Fitting a nanobody to a putative Se/S carrier protein

The surface this nanobody covers is formed mainly by two helical stretches, where small alanines and glycines lie among acidic side chains. It belongs to our target, a putative Se/S carrier protein-like domain-containing protein from Actinomycetota. All the complexes here are modeled, and every binding outcome is a prediction drawn from them, not a measurement.

The target sequence: MSVRQARLFAVLGFGSTHDALDAESALQGAGLEVLPIPAPKSIGALCGIALRLPPEQLHSARDCLAAEGISIAATSEIEDV

The starting nanobody: QVQLQESGGGVVGPGGSLRLACAFSGRSPSSFSVAWFRQTPGEERDFVAAIRLTDGRLSYGDFVEGRFTITRDNAKNTVNLQMNFLKPEDTADYYCAAFERGAGPGGGSYWGQGTQVTVSS

Computed backbone of the complex, before any changes:
């Protein structure tokens, strides 16, 4: 059995499901490693979908979403295995 | 392929105006979101303004405070940034970028080389 190492991920929260899905489409189109996840409770009372991505891609994600006119409602970090 | 070329940068006094242009060559830009960013040395890029070319949706960075206007010029195949009431804090390299959905892994964003704007006191 291999031991998996925890990694730090950036998490983007959105004000609506439409924004989260629109954001996922835009970020995937820009070639970013985005994964939709259930919104962590720590990110606040937002819609139930958040997007997870490598922290080194956070700046590119912000640029892309700003250009698409999609507002990020919250940003946090999680560890995942 | 899409290539972007910025122009219109220069030196102006405080309160002055400049008009930047981002010219496209290659594929038609009608399916893109086009944005202006700015960067000072040692800092991360700041979002300035964007237009989504599919539907004309506009976005502006908070620091713009109504001073800049982004427009599309179909006849010249450009996206322009009118900058009014310029402040020394607006001094930066200004970059045009285009974002295309569905370009696949490793593609979908295109950047120009930048044009310098200097607001001298």
């Amino acid at each position: 059995m291999s031991v998996r190492q925890a990694r730090l991920f950036a998490v983007l929260g959105f004000g609506s499901t439409h924004d989260a899905l629109d954001a996922e489409s835009a970020l995937q189109g820009a070639g970013l490693e985005v994964l939709p996840i259930p919104a962590p409770k720590s990110i606040g009372a937002l819609c139930g979908i958040a997007l997870r991505l490598p922290p080194e891609q956070l700046h590119s994600a912000r640029d892309c979403l700003a250009a698409e006119g999609i507002s990020i409602a919250a940003t946090s970090e999680i560890e995942d295995v | 392929q899409v290539q972007l070329q910025e122009s219109g940068g220069g030196v102006v006094g405080p309160g002055g105006s400049l008009r930047l242009a981002c010219a496209f060559s290659g594929r038609s830009p009608s399916s893109f979101s086009v944005a202006w960013f700015r960067q000072t040395p040692g800092e991360e890029r700041d979002f300035v303004a964007a237009i989504r070319l599919t539907d004309g949706r506009l976005s502006y960075g908070d620091f713009v405070e109504g001073r800049f206007t982004i427009t599309r010029d179909n006849a010249k195949n450009t996206v322009n940034l009118q900058m009014n009431f310029l402040k020394p804090e607006d001094t930066a390299d200004y970059y045009c970028a285009a974002f295309e959905r569905g370009a696949g892994p490793g593609g979908g964003s295109y950047w120009g080389q930048g044009t310098q704007v200097t607001v001298s006191s």

Numbering runs sequentially along each chain, without an antibody scheme. Edits are always in the binder, and each candidate is compared with the parent sequence, the best design so far.

What happens with Ser59→Phe in CDR2 and Phe99→His in CDR3? Computed binding goes down sharply, and no reliable pose emerges. Ser59 only grazed the target, but Phe99 rested against target Asp63, Cys64 and Ala67. Polar histidine may suit that patch poorly, though either edit could be responsible.

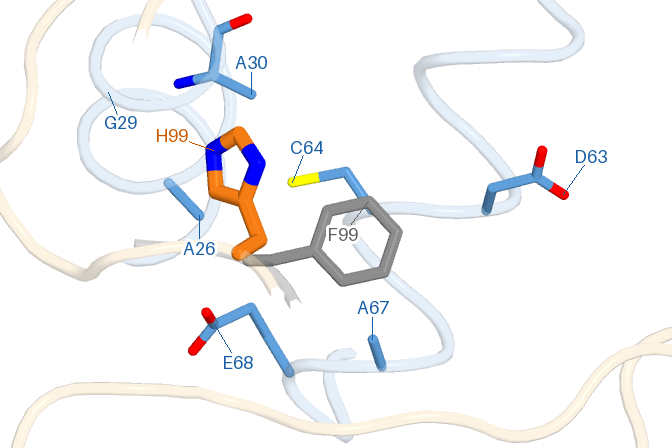
Phe99→His overlaid on the parent pose near target Asp63, Cys64 and Ala67, with the old side chain gray, the new one orange and the target's residues blue. The close-ups each come from a single predicted structure, whose polar contacts are dashed; the text counts only contacts that most of the models share.

How does Ser33→Pro in CDR1 fare alongside Ser59→Arg? Predicted binding is much weaker, with no dependable placement. Ser33 touched target Ala67 and hydrogen-bonded to target Glu68. Proline cannot donate that bond, although the long, charged arginine may also contribute.

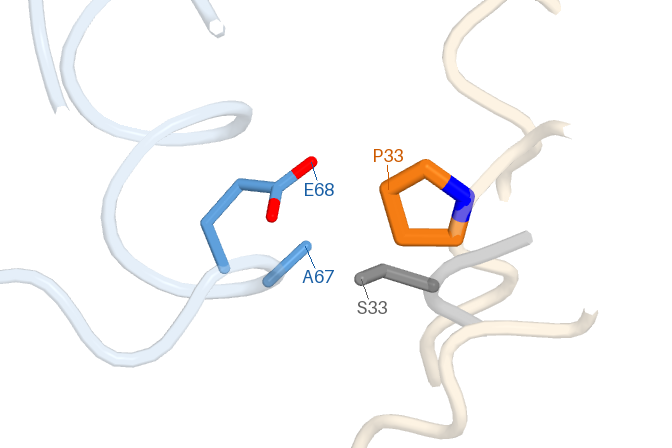
Ser33→Pro beside target Ala67 and Glu68.

What about Arg101→Asn with Gly104→Tyr, both in CDR3? This is a far poorer predicted binder, and its pose is uncertain. Arg101 formed salt bridges with target Asp22 and Glu68, which neutral asparagine cannot replace. Tyrosine also adds bulk where glycine skimmed target Gly29 and Gly31.

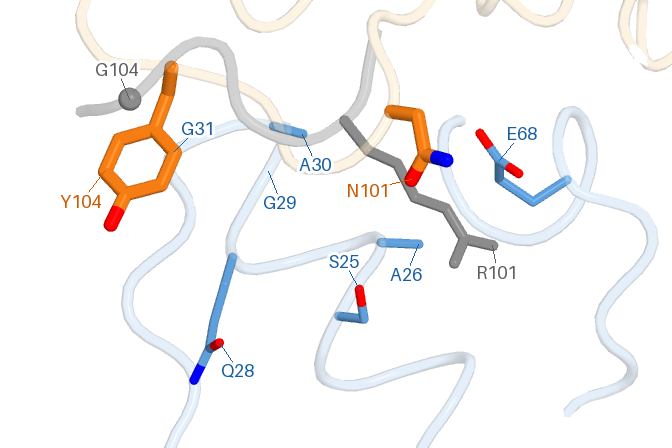
Arg101→Asn and Gly104→Tyr overlaid on the parent pose near target Ala26, Gly29, Gly31 and Glu68.

What do Glu100→Ala and Pro105→Ala do to CDR3? Computed binding goes up, and this becomes the parent sequence. Ala100 brushes target Gly29, as glutamate did, and now target Ala30; position 105 makes no lasting contact either way. Shedding negative charge near an acidic surface may help, but the contacts single out neither edit.

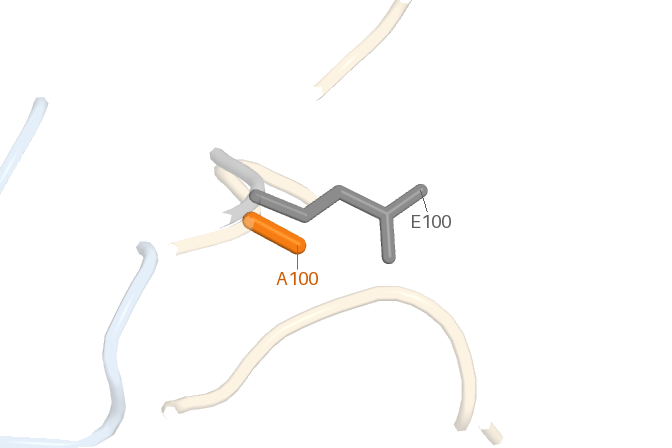
Glu100→Ala, with no target residue close enough to be drawn.

Now, what of Ser33→Asn with Phe99→Trp? The candidate is expected to be a much weaker binder and cannot be placed with confidence. Both side chains grow, so asparagine may miss serine's bond to target Glu68, or tryptophan may crowd target Cys64 and Ala67.

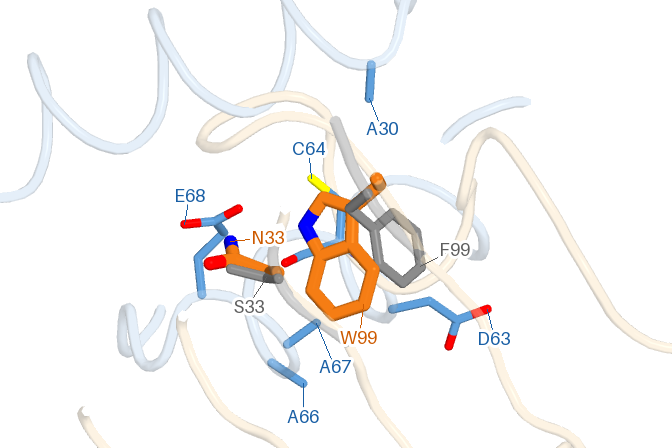
Phe99→Trp and Ser33→Asn overlaid on the parent pose near target Cys64, Ala67 and Glu68.

How does Ser59→Leu do alone? Predicted binding is stronger, and the edit is carried forward. Serine grazed target Ala66 and Gly69; leucine also lightly reaches target Ala67 and Glu68. Binder Arg52 loses its salt bridges to target Asp22 and Glu68 but settles against the latter, while binder Ala35 loses contact with target Ala67. Binder Ser109 gains a backbone hydrogen bond with target Ala30. The benefit may come from this wider readjustment.

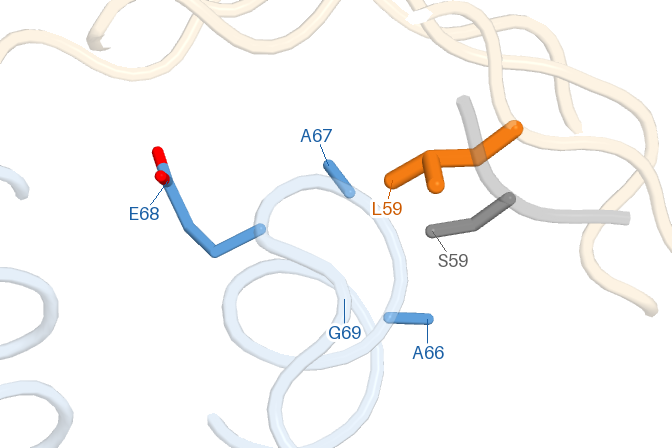
Ser59→Leu beside target Ala66, Ala67, Glu68 and Gly69.

What follows from Gly102→Val and Ala105→Lys in CDR3? The result is a better predicted binder, and both edits join the parent sequence. Valine just grazes target Gly29, as glycine did, and lysine finds no stable partner. The contacts leave the gain unexplained, though a stiffer loop or added positive charge could contribute.

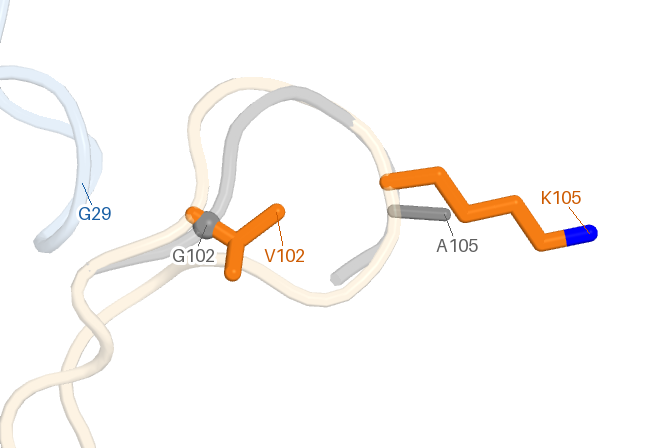
Gly102→Val and Ala105→Lys, with target Gly29.

What if Ser33→Asn is paired with Arg101→Leu? Computed binding goes down steeply, and the pose shifts. Asn33 lies against target Thr17 instead of bonding to target Glu68. Leu101, lacking arginine's salt bridges, merely skims target Ser16 and His18. Binder Arg52 also leaves target Glu68, suggesting that the polar network helps position the nanobody.

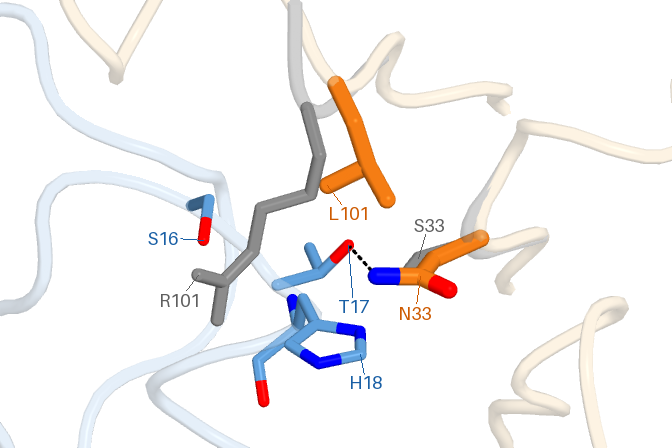
Arg101→Leu and Ser33→Asn near target Ser16, Thr17 and His18, with the old binder overlaid on the new pose.

And Arg101→Ser by itself? Predicted binding is far weaker, with no trustworthy pose. Arginine bridged target Asp22 and Glu68 while lying against target Ala26. Serine has neither the reach nor the charge, and this single edit suggests that the interface depends on such an anchor.

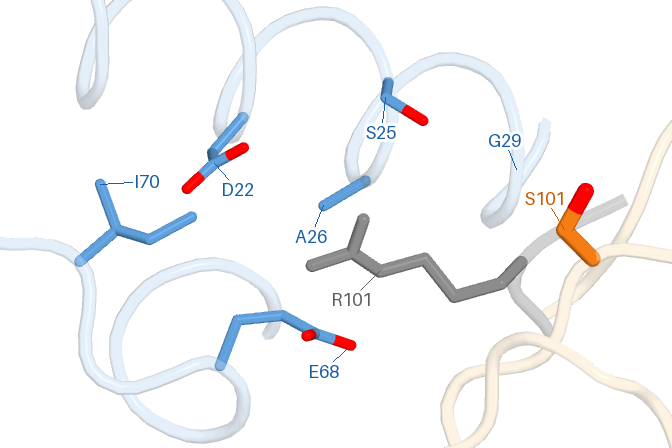
Arg101→Ser near target Asp22, Ala26 and Glu68.

Where do Arg52→Ser in CDR2 and Ala100→Leu lead? They give a much poorer predicted binder with an unresolved pose. Arg52 leaned on target Glu68 and hydrogen-bonded to its backbone, probably beyond serine's reach. Ala100 by now shares a backbone hydrogen bond with target Ala30, which a bulkier neighbor such as leucine's side chain might disturb.

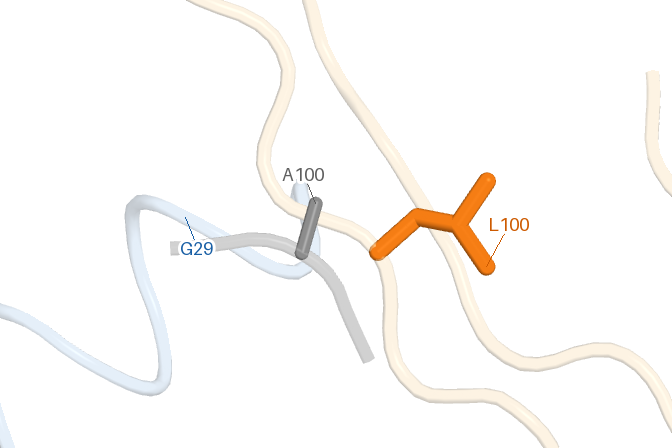
Ala100→Leu beside target Gly29.

What is the effect of Ala103→Gln and Gly108→Ile in CDR3? Computed binding goes down a long way, leaving no credible pose. Ala103 sat against target Gln28, and Gly108 made a backbone hydrogen bond with target Gly29. Either larger residue could obstruct this close approach.

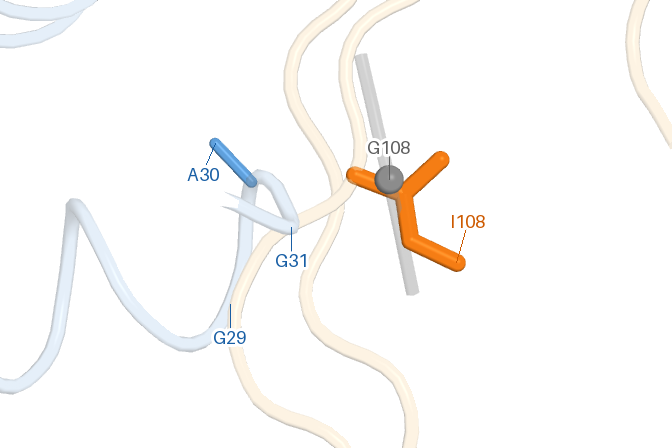
Gly108→Ile overlaid on the parent pose near target Gly29, Ala30 and Gly31.

How about Phe99→Val with Arg101→Pro? This is expected to be a far weaker binder, and its placement is uncertain. Valine probably cannot span target Ala30, Asp63, Cys64 and Ala67 as the ring did. Proline gives up the salt bridges to target Asp22 and Glu68, so the two effects cannot be separated.

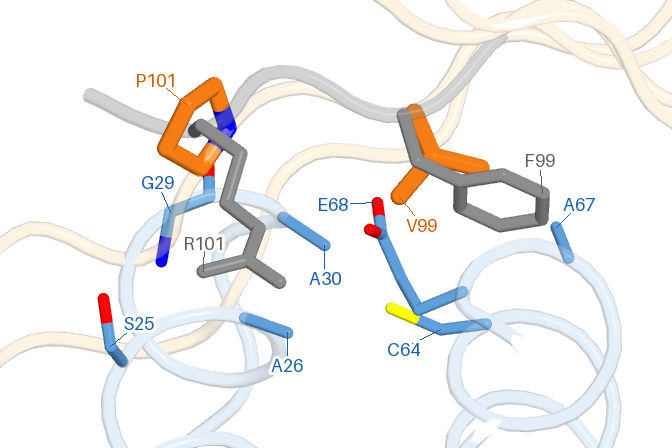
Phe99→Val and Arg101→Pro overlaid on the parent pose near target Ala26, Cys64, Ala67 and Glu68.

What does Ser33→Met do on its own? Predicted binding becomes much weaker, and no convincing pose remains. Methionine is longer and lacks the hydroxyl that can bond to target Glu68. A small hydrogen-bond donor seems preferred, consistent with the proline and asparagine candidates.

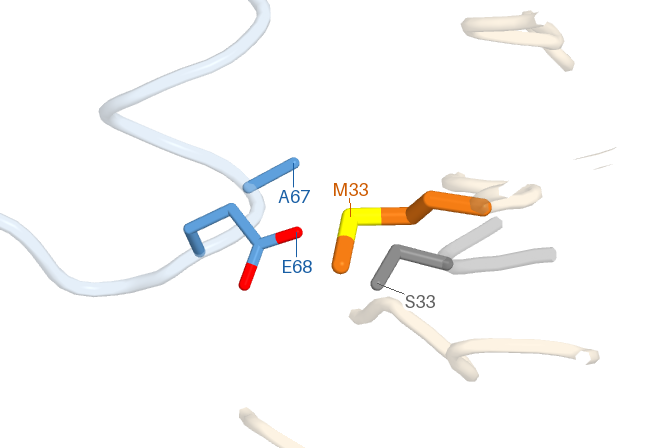
Ser33→Met beside target Ala67 and Glu68.

How does the model respond to Ala103→Asn? Computed binding goes down greatly. Yet asparagine rests against target Gln28 just as alanine did, so the contacts do not explain the loss. A larger polar group may be costly to accommodate here.

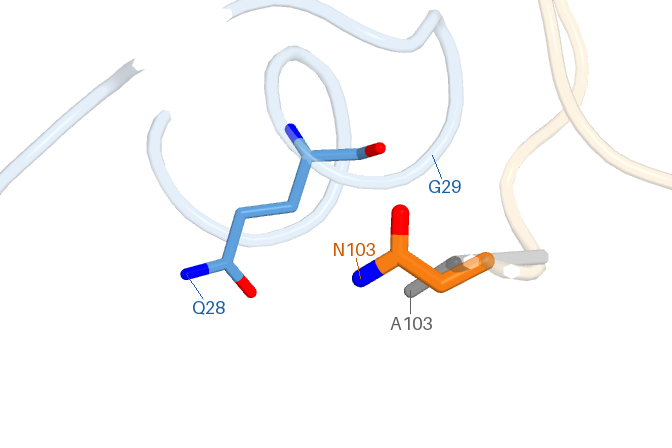
Ala103→Asn beside target Gln28 and Gly29.

What comes of Arg52→Lys? It is a poorer predicted binder. Lysine still lies against target Glu68 but trades arginine's hydrogen bond to that backbone for a salt bridge. Binder Leu59 gains contact with target Gly69, while binder Ser109 loses a hydrogen bond to the backbone of target Ala30. Arginine's hydrogen-bonding geometry apparently offers more than charge alone.

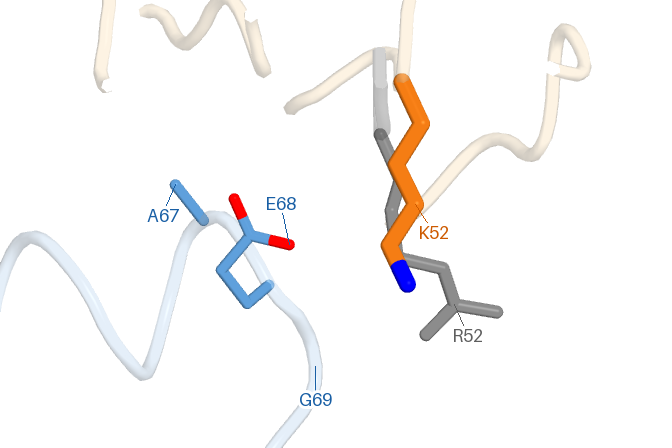
Arg52→Lys beside target Ala67, Glu68 and Gly69.

What happens when Arg101→Lys accompanies Gly108→Asn? Predicted binding is much weaker, without a reliable pose. Lysine keeps the charge but may not bridge target Asp22 and Glu68 as arginine's forked tip did. Asparagine could equally upset glycine's backbone bond with target Gly29.

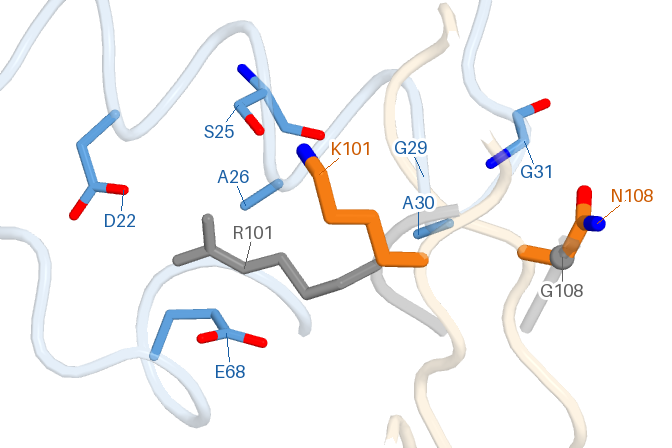
Arg101→Lys and Gly108→Asn overlaid on the parent pose near target Asp22, Gly29 and Glu68.

And what of Arg101→His with Val102→His? Computed binding goes down heavily, and the pose is again uncertain. Histidine is shorter than arginine and mostly neutral, a poor match for target Asp22 and Glu68. Val102 only skimmed target Gly29, making position 101 the likelier cause, though that remains an inference.

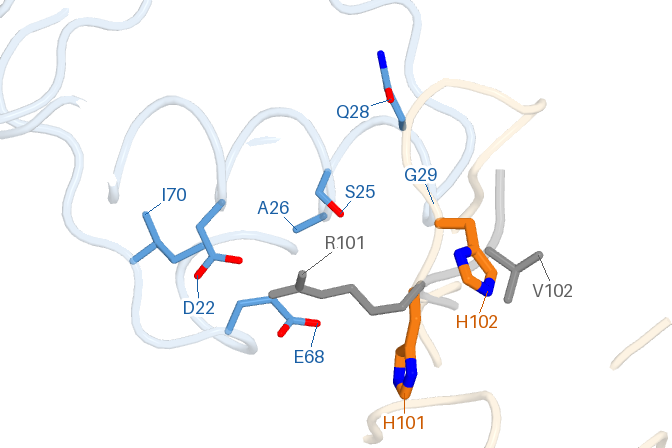
Arg101→His and Val102→His overlaid on the parent pose near target Asp22, Gly29 and Glu68.

The best design overall differs from the start by Ser59→Leu, Glu100→Ala, Gly102→Val and Pro105→Lys. It is a far better predicted binder, with a confidently modeled interface.

Its sequence: QVQLQESGGGVVGPGGSLRLACAFSGRSPSSFSVAWFRQTPGEERDFVAAIRLTDGRLLYGDFVEGRFTITRDNAKNTVNLQMNFLKPEDTADYYCAAFARVAGKGGGSYWGQGTQVTVSS

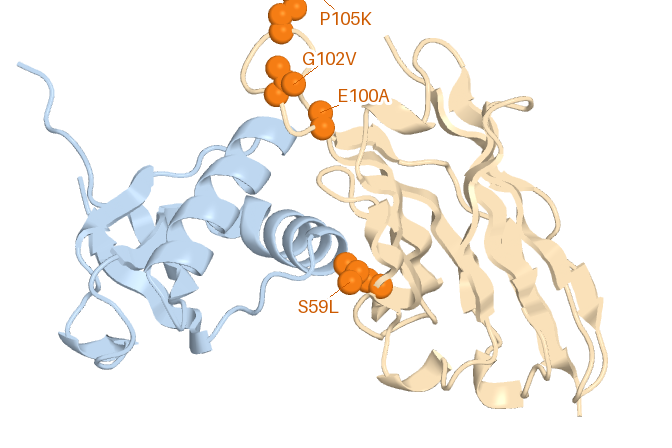
The whole final complex, with the target pale blue, the binder pale orange and side chains that differ from the start as orange spheres.

So what does this target want? The predictions favor a polar network around its acidic residues: binder Arg101 bridging target Asp22 and Glu68, with binder Ser33, Arg52 and Leu59 gathered around the same glutamate. Beside this, binder Phe99 covers target Ala30, Cys64 and Ala67, although it was never edited alone. The unedited framework adds Phe37, Arg45 and Trp111 at target Asp63, and Phe47 at target Ala66.

Along CDR3, they favor small residues where the chains approach closely: binder Ala103 at target Gln28, and binder Ala100, Gly108 and Ser109 making backbone hydrogen bonds with target Gly29 and Ala30. They argue against replacing binder Arg52 or Arg101, or enlarging binder Ser33 or Ala103. The predicted gains come from editing positions that initially had little or no contact, while leaving the anchoring residues in place.